# Reading a Binder Interface: Designs Against a Corynebacterium Oxidase-Family Domain

The target is a pyridoxamine 5'-phosphate oxidase N-terminal domain-containing protein from Corynebacterium. The binder is a 77-residue minibinder. All structures here are computed, and each effect is a structure prediction model's judgment of the interface, with no experiment behind it.

Target sequence: MATLTDPMKEMISQQLPFLATVTDAKTLRPNLGPKRSLRVWDDHTLVYNENTGRQHYENLREGSLAAVAVVDWAELDGYRFIGPAEIHRTGPVWDACLAYAEAHGYAPPKAGVLIHVQQIYTLMIGAHAGELIDSDDPDYRV

Starting design: SSFNFNFNYKDFDFGDEEIVLEDLLNDDDLSDDEKKFYFGNFGAAFGVPPEAFLELVEQADGDFEKLMELVLEYLSS

Structure prediction before any mutation:
Amino acid sequence: MATLTDPMKEMISQQLPFLATVTDAKTLRPNLGPKRSLRVWDDHTLVYNENTGRQHYENLREGSLAAVAVVDWAELDGYRFIGPAEIHRTGPVWDACLAYAEAHGYAPPKAGVLIHVQQIYTLMIGAHAGELIDSDDPDYRV
Amino acid sequence: SSFNFNFNYKDFDFGDEEIVLEDLLNDDDLSDDEKKFYFGNFGAAFGVPPEAFLELVEQADGDFEKLMELVLEYLSS
Repeated sequence: MATLTDPMKEMISQQLPFLATVTDAKTLRPNLGPKRSLRVWDDHTLVYNENTGRQHYENLREGSLAAVAVVDWAELDGYRFIGPAEIHRTGPVWDACLAYAEAHGYAPPKAGVLIHVQQIYTLMIGAHAGELIDSDDPDYRV
Repeated sequence: SSFNFNFNYKDFDFGDEEIVLEDLLNDDDLSDDEKKFYFGNFGAAFGVPPEAFLELVEQADGDFEKLMELVLEYLSS
């Protein structure tokens, strides 16, 4: 598993995260949307409330990886997190997403979604742009 | 001078908005600033710095297939 550092967690809490998914390789249509509920679940996992059950949800159900971008637009810096999704409609993750919605006065989500972070890239502008910071694959270790 | 993404996104509820990249290219409803914000985040999600991605979008001139070619070329360089 890749590990979320304290600077990464801080940026996730301060910036509006965006989720990207793709349809299958035959149609290959990128889909994007902000997910203001996206937050740290643990040192290796992100969670968000799936409120629409639309294209992201369908793409993830069909095996798309999730790509999460968080960008500090003032500093032109950020992170990209890549990993598979795990969709929950019952159980502790679902219960936590329901509680999150209630605490913020939001409607109940259609699902709670974990993103298991496998790769982390920097979005730092300049010579290091796009560098792999961490990976769970021995062939891609930094 | 740096690009200014000082679009006040915190005053908008983006929580349920999703957009396919091809549709964003041809969208007439979003303001220029909103489109730049979405494009910057599309770039970031692909691993292309926001400013660089905006340049590729401009080069593609509304052509989705061209944009994908430019992105893949950027990522492979």

In the starting model, the binder's second helix lies over a largely nonpolar surface. Its Phe37, Tyr38, Phe42 and Phe46 pack against target residues including Phe18, Pro30, Leu32 and Pro34. Just before the first helix, Glu18 makes hydrogen bonds and a salt bridge with the target's Lys35, while the backbones of Ile19 and Leu21 pair with those of the target's Leu32 and Pro30. Near the binder's start, Phe5 rests on the target's Trp73.

## 1. Asn41Met/Ala52Val

What happens when a polar residue on a greasy helix face becomes nonpolar? Asn41, in helix 2, packs against the target's Phe18. Ala52, in helix 3, has no steady target contact.

Result: The variant is predicted to improve binding and becomes the incumbent. Met41 now reaches the target's Phe18, Val71 and Trp73, while Val52 still touches nothing steadily. Phe37 and Tyr38 each lose a contact. A longer, nonpolar side chain probably suits this patch better, though the pair was tested together.

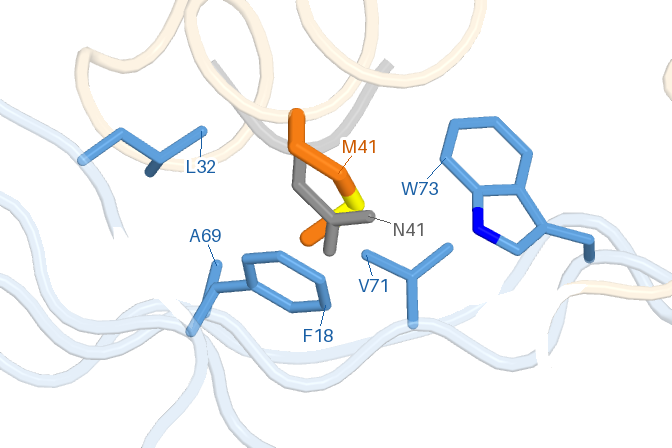
Close-up of Asn41Met near the target's Phe18, Leu32, Ala69, Val71 and Trp73, with the old side chain gray, the new one orange and the target's residues blue. These views use one predicted model apiece and draw its polar contacts as dashes; the text follows the consensus of the predictions, so the two can differ.

## 2. Tyr9Leu/Met68Phe

Can a loop aromatic become aliphatic while a helix 4 aliphatic becomes aromatic? Tyr9 hydrogen-bonds to the target's Gln15 and packs against Leu16 and Trp73. Met68 packs against the target's Leu28 and Pro30.

Result: The variant is predicted to impair binding severely, so the incumbent stays. The model no longer places the binder with confidence, leaving no new contacts to read. Leucine cannot replace tyrosine's side-chain hydrogen bond, which may contribute, but the two changes are not separated.

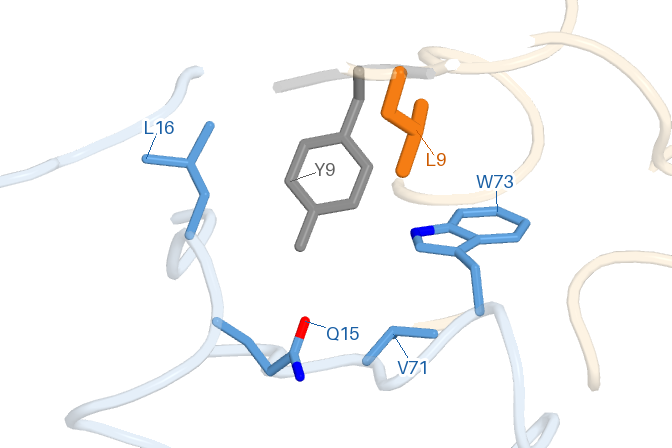
Close-up of Tyr9Leu near the target's Gln15, Leu16, Val71 and Trp73.

## 3. Glu22Arg/Ala45Gln

What if a charge is reversed and a small residue enlarged? Glu22, in helix 1, forms a salt bridge with the target's Arg29. Ala45, in helix 2, lightly brushes the target's Ala20, Leu32, Ala67, Ala69 and Arg80.

Result: Binding is predicted to diminish greatly, and the incumbent is kept. The binder's placement becomes uncertain. Arg22 would set positive charge against positive charge, a likely part of the problem, while Gln45 brings a larger polar group to a tight, mostly nonpolar spot.

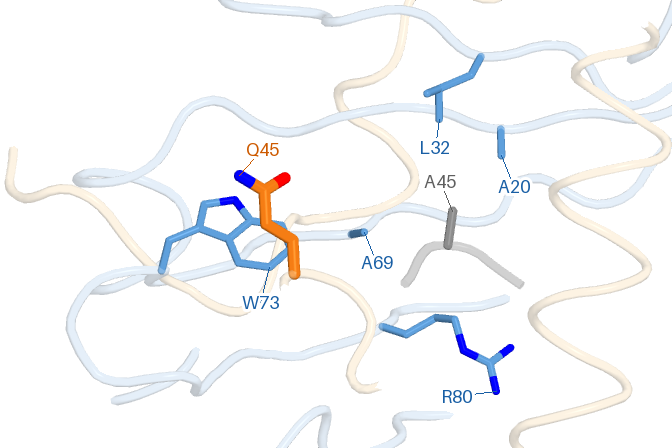
Close-up of Ala45Gln, with the variant laid onto the earlier design's pose, near the target's Ala20, Leu32, Ala69, Trp73 and Arg80.

## 4. Phe14Ala/Ala44Leu

Does it pay to shrink a loop aromatic while filling out a helix position? Phe14 packs against the target's Leu16, Phe18 and Pro34. Ala44, in helix 2, makes only light contact with Ala69, Val71, Arg80 and Leu123.

Result: The variant is predicted to boost binding and becomes the new incumbent. Ala14 has no steady contact, but Leu44 packs against the target's Trp73, Leu123 and Met124. Glu65 gains a salt bridge with Arg29, while Met41 and Pro50 lose Trp73. The added nonpolar contact at 44 may outweigh what Phe14 gave up.

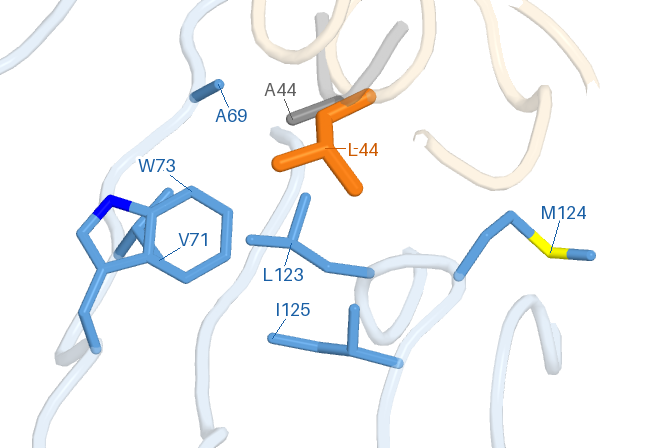
Close-up of Ala44Leu near the target's Ala69, Val71, Trp73, Leu123, Met124 and Ile125.

## 5. Ala45Ile/Leu72Phe

If more nonpolar bulk can help at 44, does it help next door? Ala45 still only grazes the target's Ala20, Leu32, Ala67, Ala69 and Arg80. Leu72, in helix 4, lightly touches Leu28.

Result: The variant is predicted to impair binding severely, and the incumbent stands. Yet Ile45 packs against Ala20, Ala67 and Ala69, its backbone hydrogen-bonds to Arg80, and Phe72 packs against Leu28. These contacts do not explain the loss, a reminder that more contact is not always better.

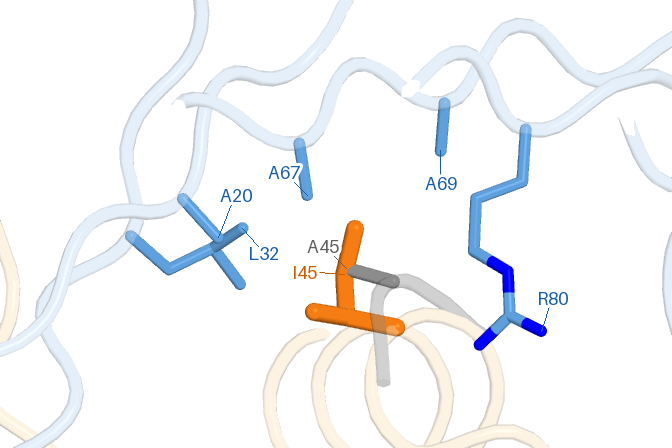
Close-up of Ala45Ile near the target's Ala20, Leu32, Ala67, Ala69 and Arg80.

## 6. Ala45Val/Phe46Ala

Could a smaller enlargement at 45 work if its neighbor shrinks? Ala45 has the same light contacts as before, and Phe46 packs against the target's Ala20 and Pro30.

Result: Binding is predicted to diminish, though not as drastically as in the previous trial, so the incumbent remains. Val45 packs against Ala20 and Leu32, with a backbone hydrogen bond to Arg80. Ala46 merely grazes Arg80. Losing the large aromatic surface at 46 is a plausible cause, but the pair hides each share.

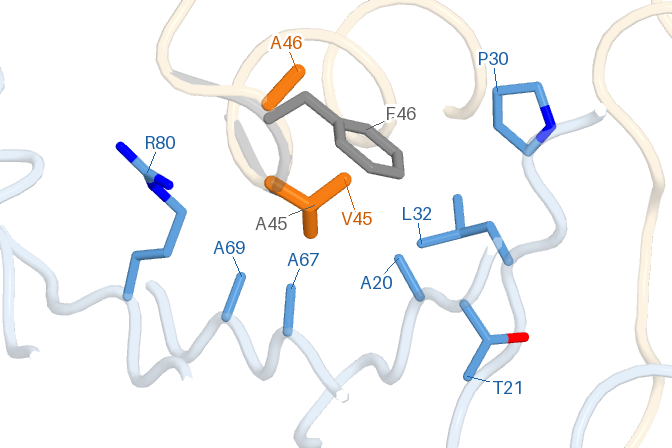
Close-up of Ala45Val and Phe46Ala near the target's Ala20, Thr21, Pro30, Leu32, Ala67, Ala69 and Arg80.

## 7. Leu21Ile/Leu44Phe

Can two leucines be exchanged for other nonpolar residues? Leu21, in helix 1, packs against the target's Pro30 and pairs with it backbone to backbone. Leu44 packs against Trp73, Leu123 and Met124.

Result: The variant is predicted to impair binding by a wide margin, and the incumbent holds. No dependable arrangement emerges. Both replacements keep the nonpolar character, so shape or size may matter here, but neither change can be singled out.

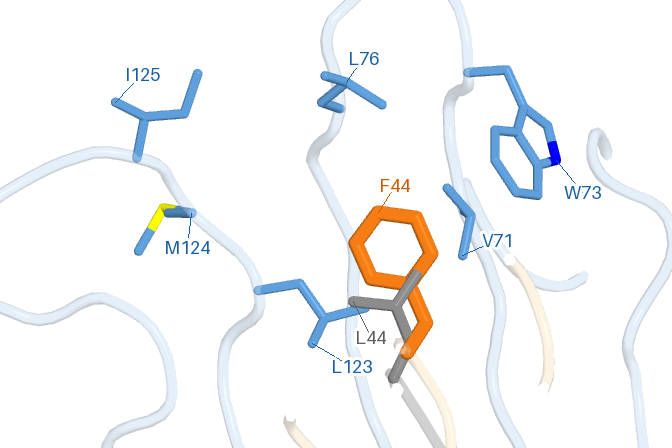
Close-up of Leu44Phe near the target's Val71, Trp73, Leu76, Leu123, Met124 and Ile125.

## 8. Tyr38Asn/Leu44Val

What about a smaller residue at 44, with a polar one at 38? Tyr38, in helix 2, packs against the target's Leu32. Leu44 covers Trp73, Leu123 and Met124.

Result: A large drop in binding is predicted, leaving the incumbent in place. The model loses its grip on how the binder sits. Both changes remove nonpolar surface, and asparagine also removes an aromatic ring, which fits the loss without assigning it.

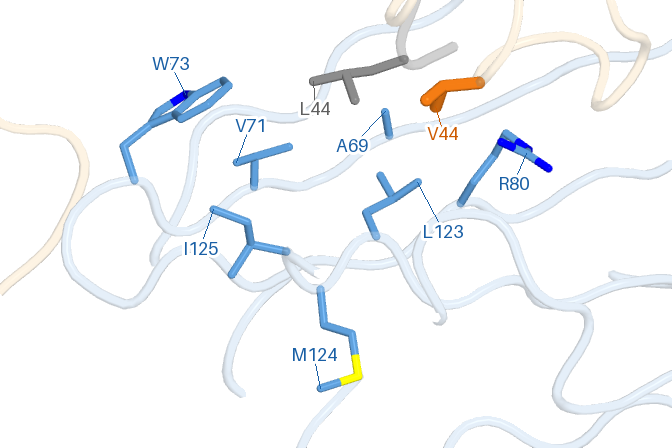
Close-up of Leu44Val near the target's Ala69, Val71, Trp73, Arg80, Leu123, Met124 and Ile125.

## 9. Phe12Tyr/Phe64Tyr

Is one added hydroxyl tolerable on each of two phenylalanines? Phe12, in the loop, packs against the target's Pro34. Phe64, in helix 4, packs against Arg29 and Pro30.

Result: The variant is predicted to impair binding strongly, and the incumbent is unchanged. Its pose is unreliable. Tyrosine keeps the ring but adds a polar group, which may be unwelcome at one or both sites.

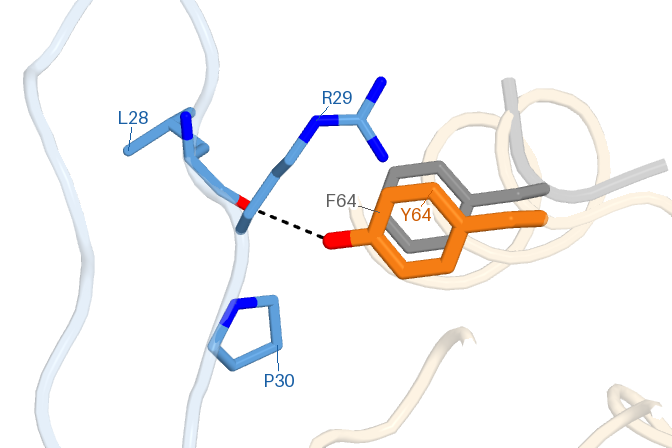
Close-up of Phe64Tyr near the target's Leu28, Arg29 and Pro30.

## 10. Phe3Tyr/Phe64Tyr

Does Phe64Tyr fare differently with another partner? Phe3, near the binder's start, has slight contact with the target's Trp73. Phe64 again packs against Arg29 and Pro30.

Result: Binding is again predicted to diminish greatly, so the incumbent stays. The placement is once more untrustworthy. Phe64Tyr is common to both failures, which raises suspicion about a hydroxyl there, but it is never tested alone.

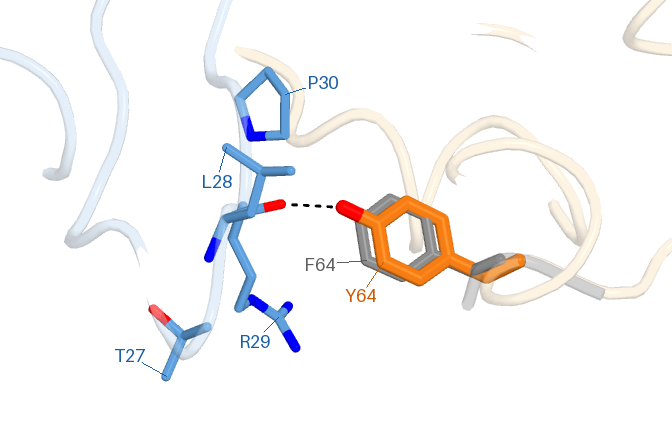
Close-up of Phe64Tyr near the target's Thr27, Leu28, Arg29 and Pro30.

## 11. Tyr9Val/Pro49Val

Will valine serve at two loop positions? Tyr9 now packs against the target's Leu16, and Pro49 packs against Met124.

Result: The variant is predicted to impair binding severely, and the incumbent is retained. No firm pose survives. Valine offers less surface than tyrosine and lacks its ring, a possible factor alongside the unseparated change at 49.

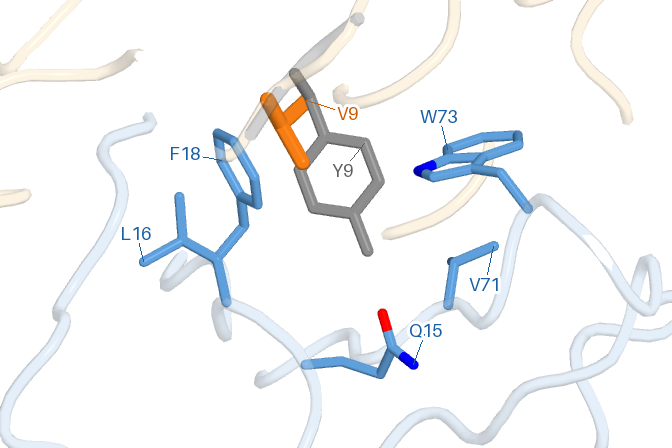
Close-up of Tyr9Val near the target's Gln15, Leu16, Phe18, Val71 and Trp73.

## 12. Asp16Tyr/Ile19Leu

Can the loop before helix 1 take an aromatic, plus a subtle aliphatic swap? Asp16 hydrogen-bonds to the target's Asn51 and packs against Asn51 and Thr52. Ile19 pairs backbone to backbone with Leu32.

Result: Predicted binding falls sharply, and the incumbent carries on. The model cannot settle the binder. Tyr16 exchanges a small charged group for a bulky ring beside polar target residues, a likely mismatch, though Ile19Leu may also contribute.

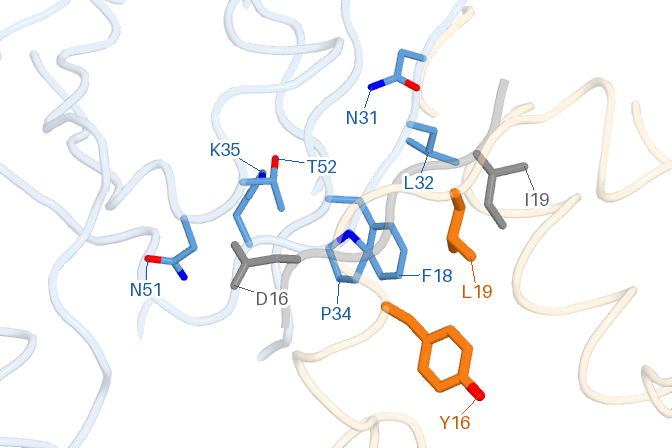
Close-up of Ile19Leu and Asp16Tyr near the target's Phe18, Asn31, Leu32, Pro34, Lys35, Asn51 and Thr52.

## 13. Glu18Lys/Val20Ile

What if the loop's best-connected acid turns basic? Glu18 hydrogen-bonds to the target's Asn31 and to the backbone of Gln55 and His56, and forms a salt bridge with Lys35, despite the like charge of nearby Glu50. Val20 slightly touches Pro30 and Asn31.

Result: The variant is predicted to impair binding severely, so the incumbent persists. Confidence in the pose disappears. Lys18 would turn attraction to Lys35 into repulsion, the likeliest reason, although Val20Ile came with it.

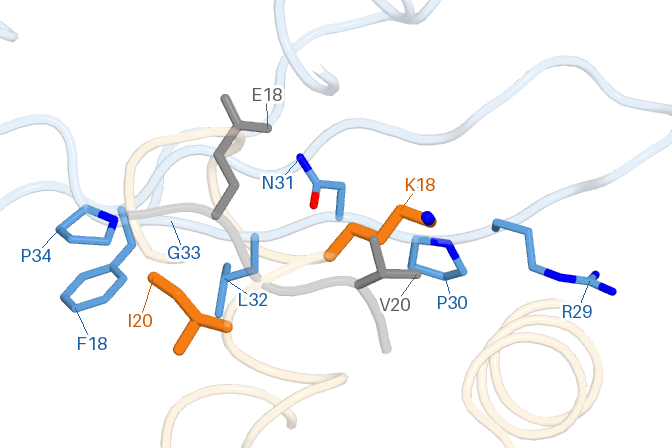
Close-up of Glu18Lys and Val20Ile, with the variant laid onto the earlier design's pose, near the target's Phe18, Arg29, Pro30, Asn31, Leu32, Gly33 and Pro34.

## 14. Val20Ser/Glu51Lys

Would a small polar residue at 20 behave differently? Val20 has only slight contact with the target's Pro30 and Asn31. Glu51, in helix 3, has no steady target contact.

Result: The variant is predicted to improve binding and becomes the incumbent. The backbone of Ser20 now hydrogen-bonds to Asn31, while Lys51 remains without steady contact. The new hydrogen bond may help, but the gain belongs to the pair.

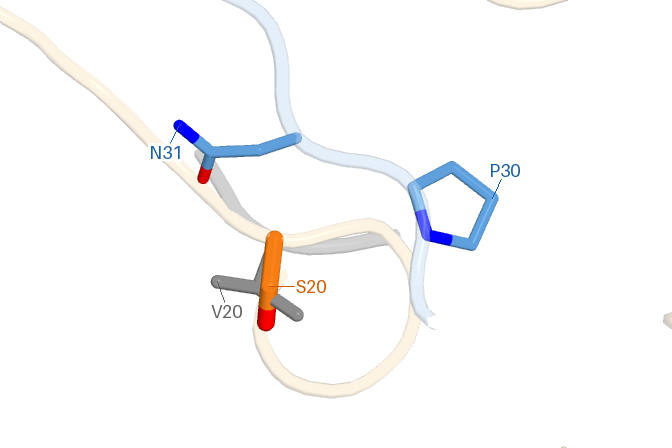
Close-up of Val20Ser near the target's Pro30 and Asn31.

## 15. Glu22Asp/Phe42Leu

Is the same charge on a shorter side chain enough at 22, and can leucine stand in for phenylalanine at 42? Glu22 forms a salt bridge with the target's Arg29. Phe42, in helix 2, packs against Pro30, Asn31 and Leu32.

Result: Binding is predicted to diminish greatly, and the incumbent stays. The binder's position can no longer be trusted. The shorter acid and the missing ring are both plausible causes.

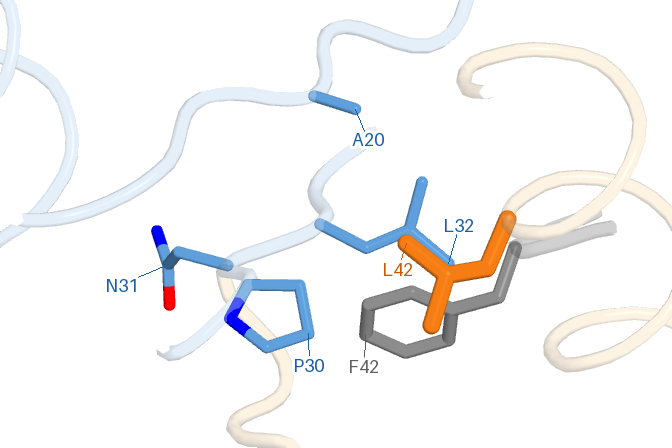
Close-up of Phe42Leu near the target's Ala20, Pro30, Asn31 and Leu32.

## 16. Tyr9His/Glu65Asp

How much depends on Tyr9 and on the acid in helix 4? Tyr9 now only skims the target's Gln15, Leu16 and Trp73. Glu65 forms a salt bridge with Arg29.

Result: Predicted binding is essentially unchanged, and the incumbent is kept. His9 has no steady contact, Asp65 just grazes Arg29, and Phe5 loses its packing against Trp73. The model seems to put little weight on these contacts.

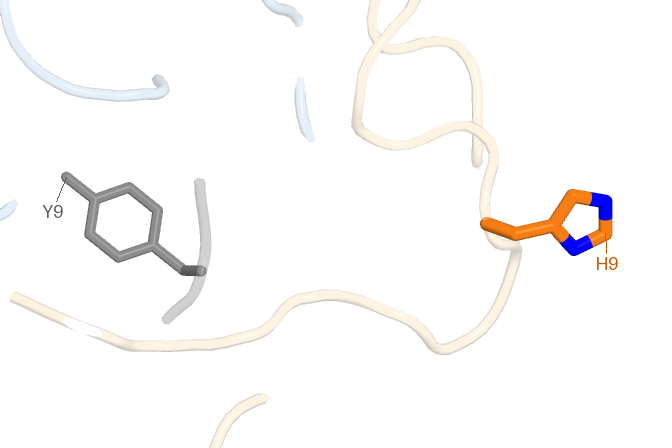
Close-up of Tyr9His, with the old binder laid onto the new pose and no target residue close enough to be drawn.

## 17. Phe42Leu/Phe46Leu

Can leucine replace both phenylalanines on helix 2? Phe42 packs against the target's Pro30, Asn31 and Leu32, and Phe46 against Ala20 and Pro30.

Result: The variant is predicted to impair binding severely, and the incumbent remains. The model finds no secure placement. Leucine is nonpolar too, so the lost aromatic surface is the likelier issue.

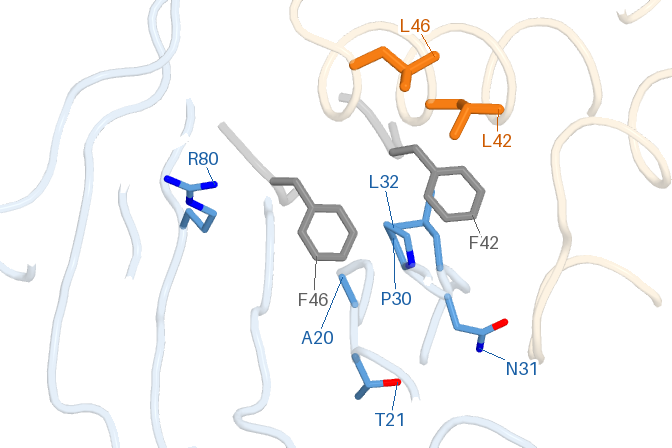
Close-up of Phe42Leu and Phe46Leu near the target's Ala20, Thr21, Pro30, Asn31, Leu32 and Arg80.

## 18. Tyr9Trp/Leu70Met

Does a larger aromatic at 9 add anything? Tyr9 skims the target's Gln15, Leu16 and Trp73, while Leu70, in helix 4, has no steady target contact.

Result: Predicted binding stays about level, so the incumbent is not replaced. Trp9 packs against Leu16, and Met70 still lacks steady contact. The extra packing brings no clear benefit.

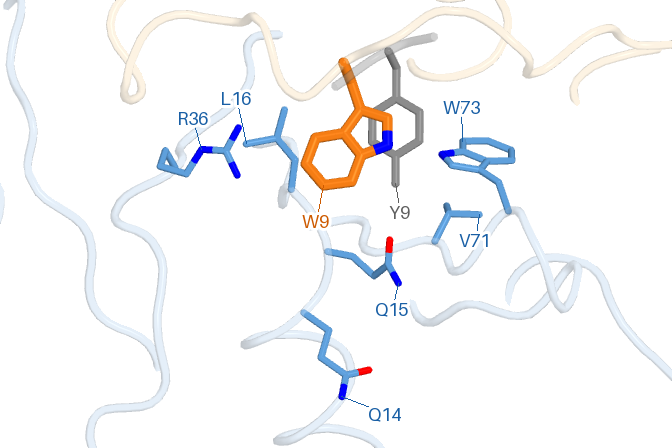
Close-up of Tyr9Trp near the target's Gln14, Gln15, Leu16, Arg36, Val71 and Trp73.

## What this target wants from a binder

The best design overall is the variant from trial 14, which carries Phe14Ala, Val20Ser, Asn41Met, Ala44Leu, Glu51Lys and Ala52Val. Its predicted binding is far better than the starting design's.

Final design: SSFNFNFNYKDFDAGDEEISLEDLLNDDDLSDDEKKFYFGMFGLAFGVPPKVFLELVEQADGDFEKLMELVLEYLSS

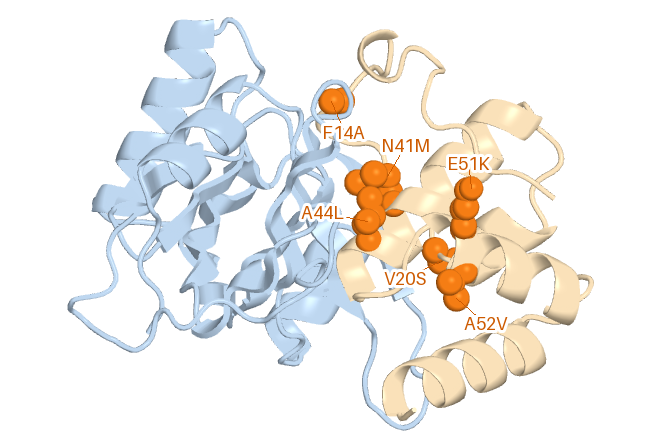
The whole final complex, with the target pale blue, the binder pale orange and the side chains that differ from the start shown as orange spheres.

The predictions favor a nonpolar helix 2 against the target's strands. Phenylalanine looks best at 42 and 46, methionine does well at 41, and leucine at 44 fares better than the paired tests of phenylalanine or valine. Position 45 appears to want alanine: glutamine, isoleucine and valine all came with losses, though always beside another change.

Around this core, the predictions favor acids facing the target's basic residues: Glu18 near Lys35 and Glu22 near Arg29. Reversing either charge is best avoided, and even aspartate at 22 accompanied a large loss. Glu65 seems less critical. Serine suits position 20 in its pairing, and Phe64 is best left without a hydroxyl. Position 9 accepts histidine or tryptophan, while leucine and valine appeared only in failing pairs.

Because every trial joined two changes, these are leanings, not isolated effects. The broader lesson is to match charge and nonpolar surface without assuming that added bulk or contact will help.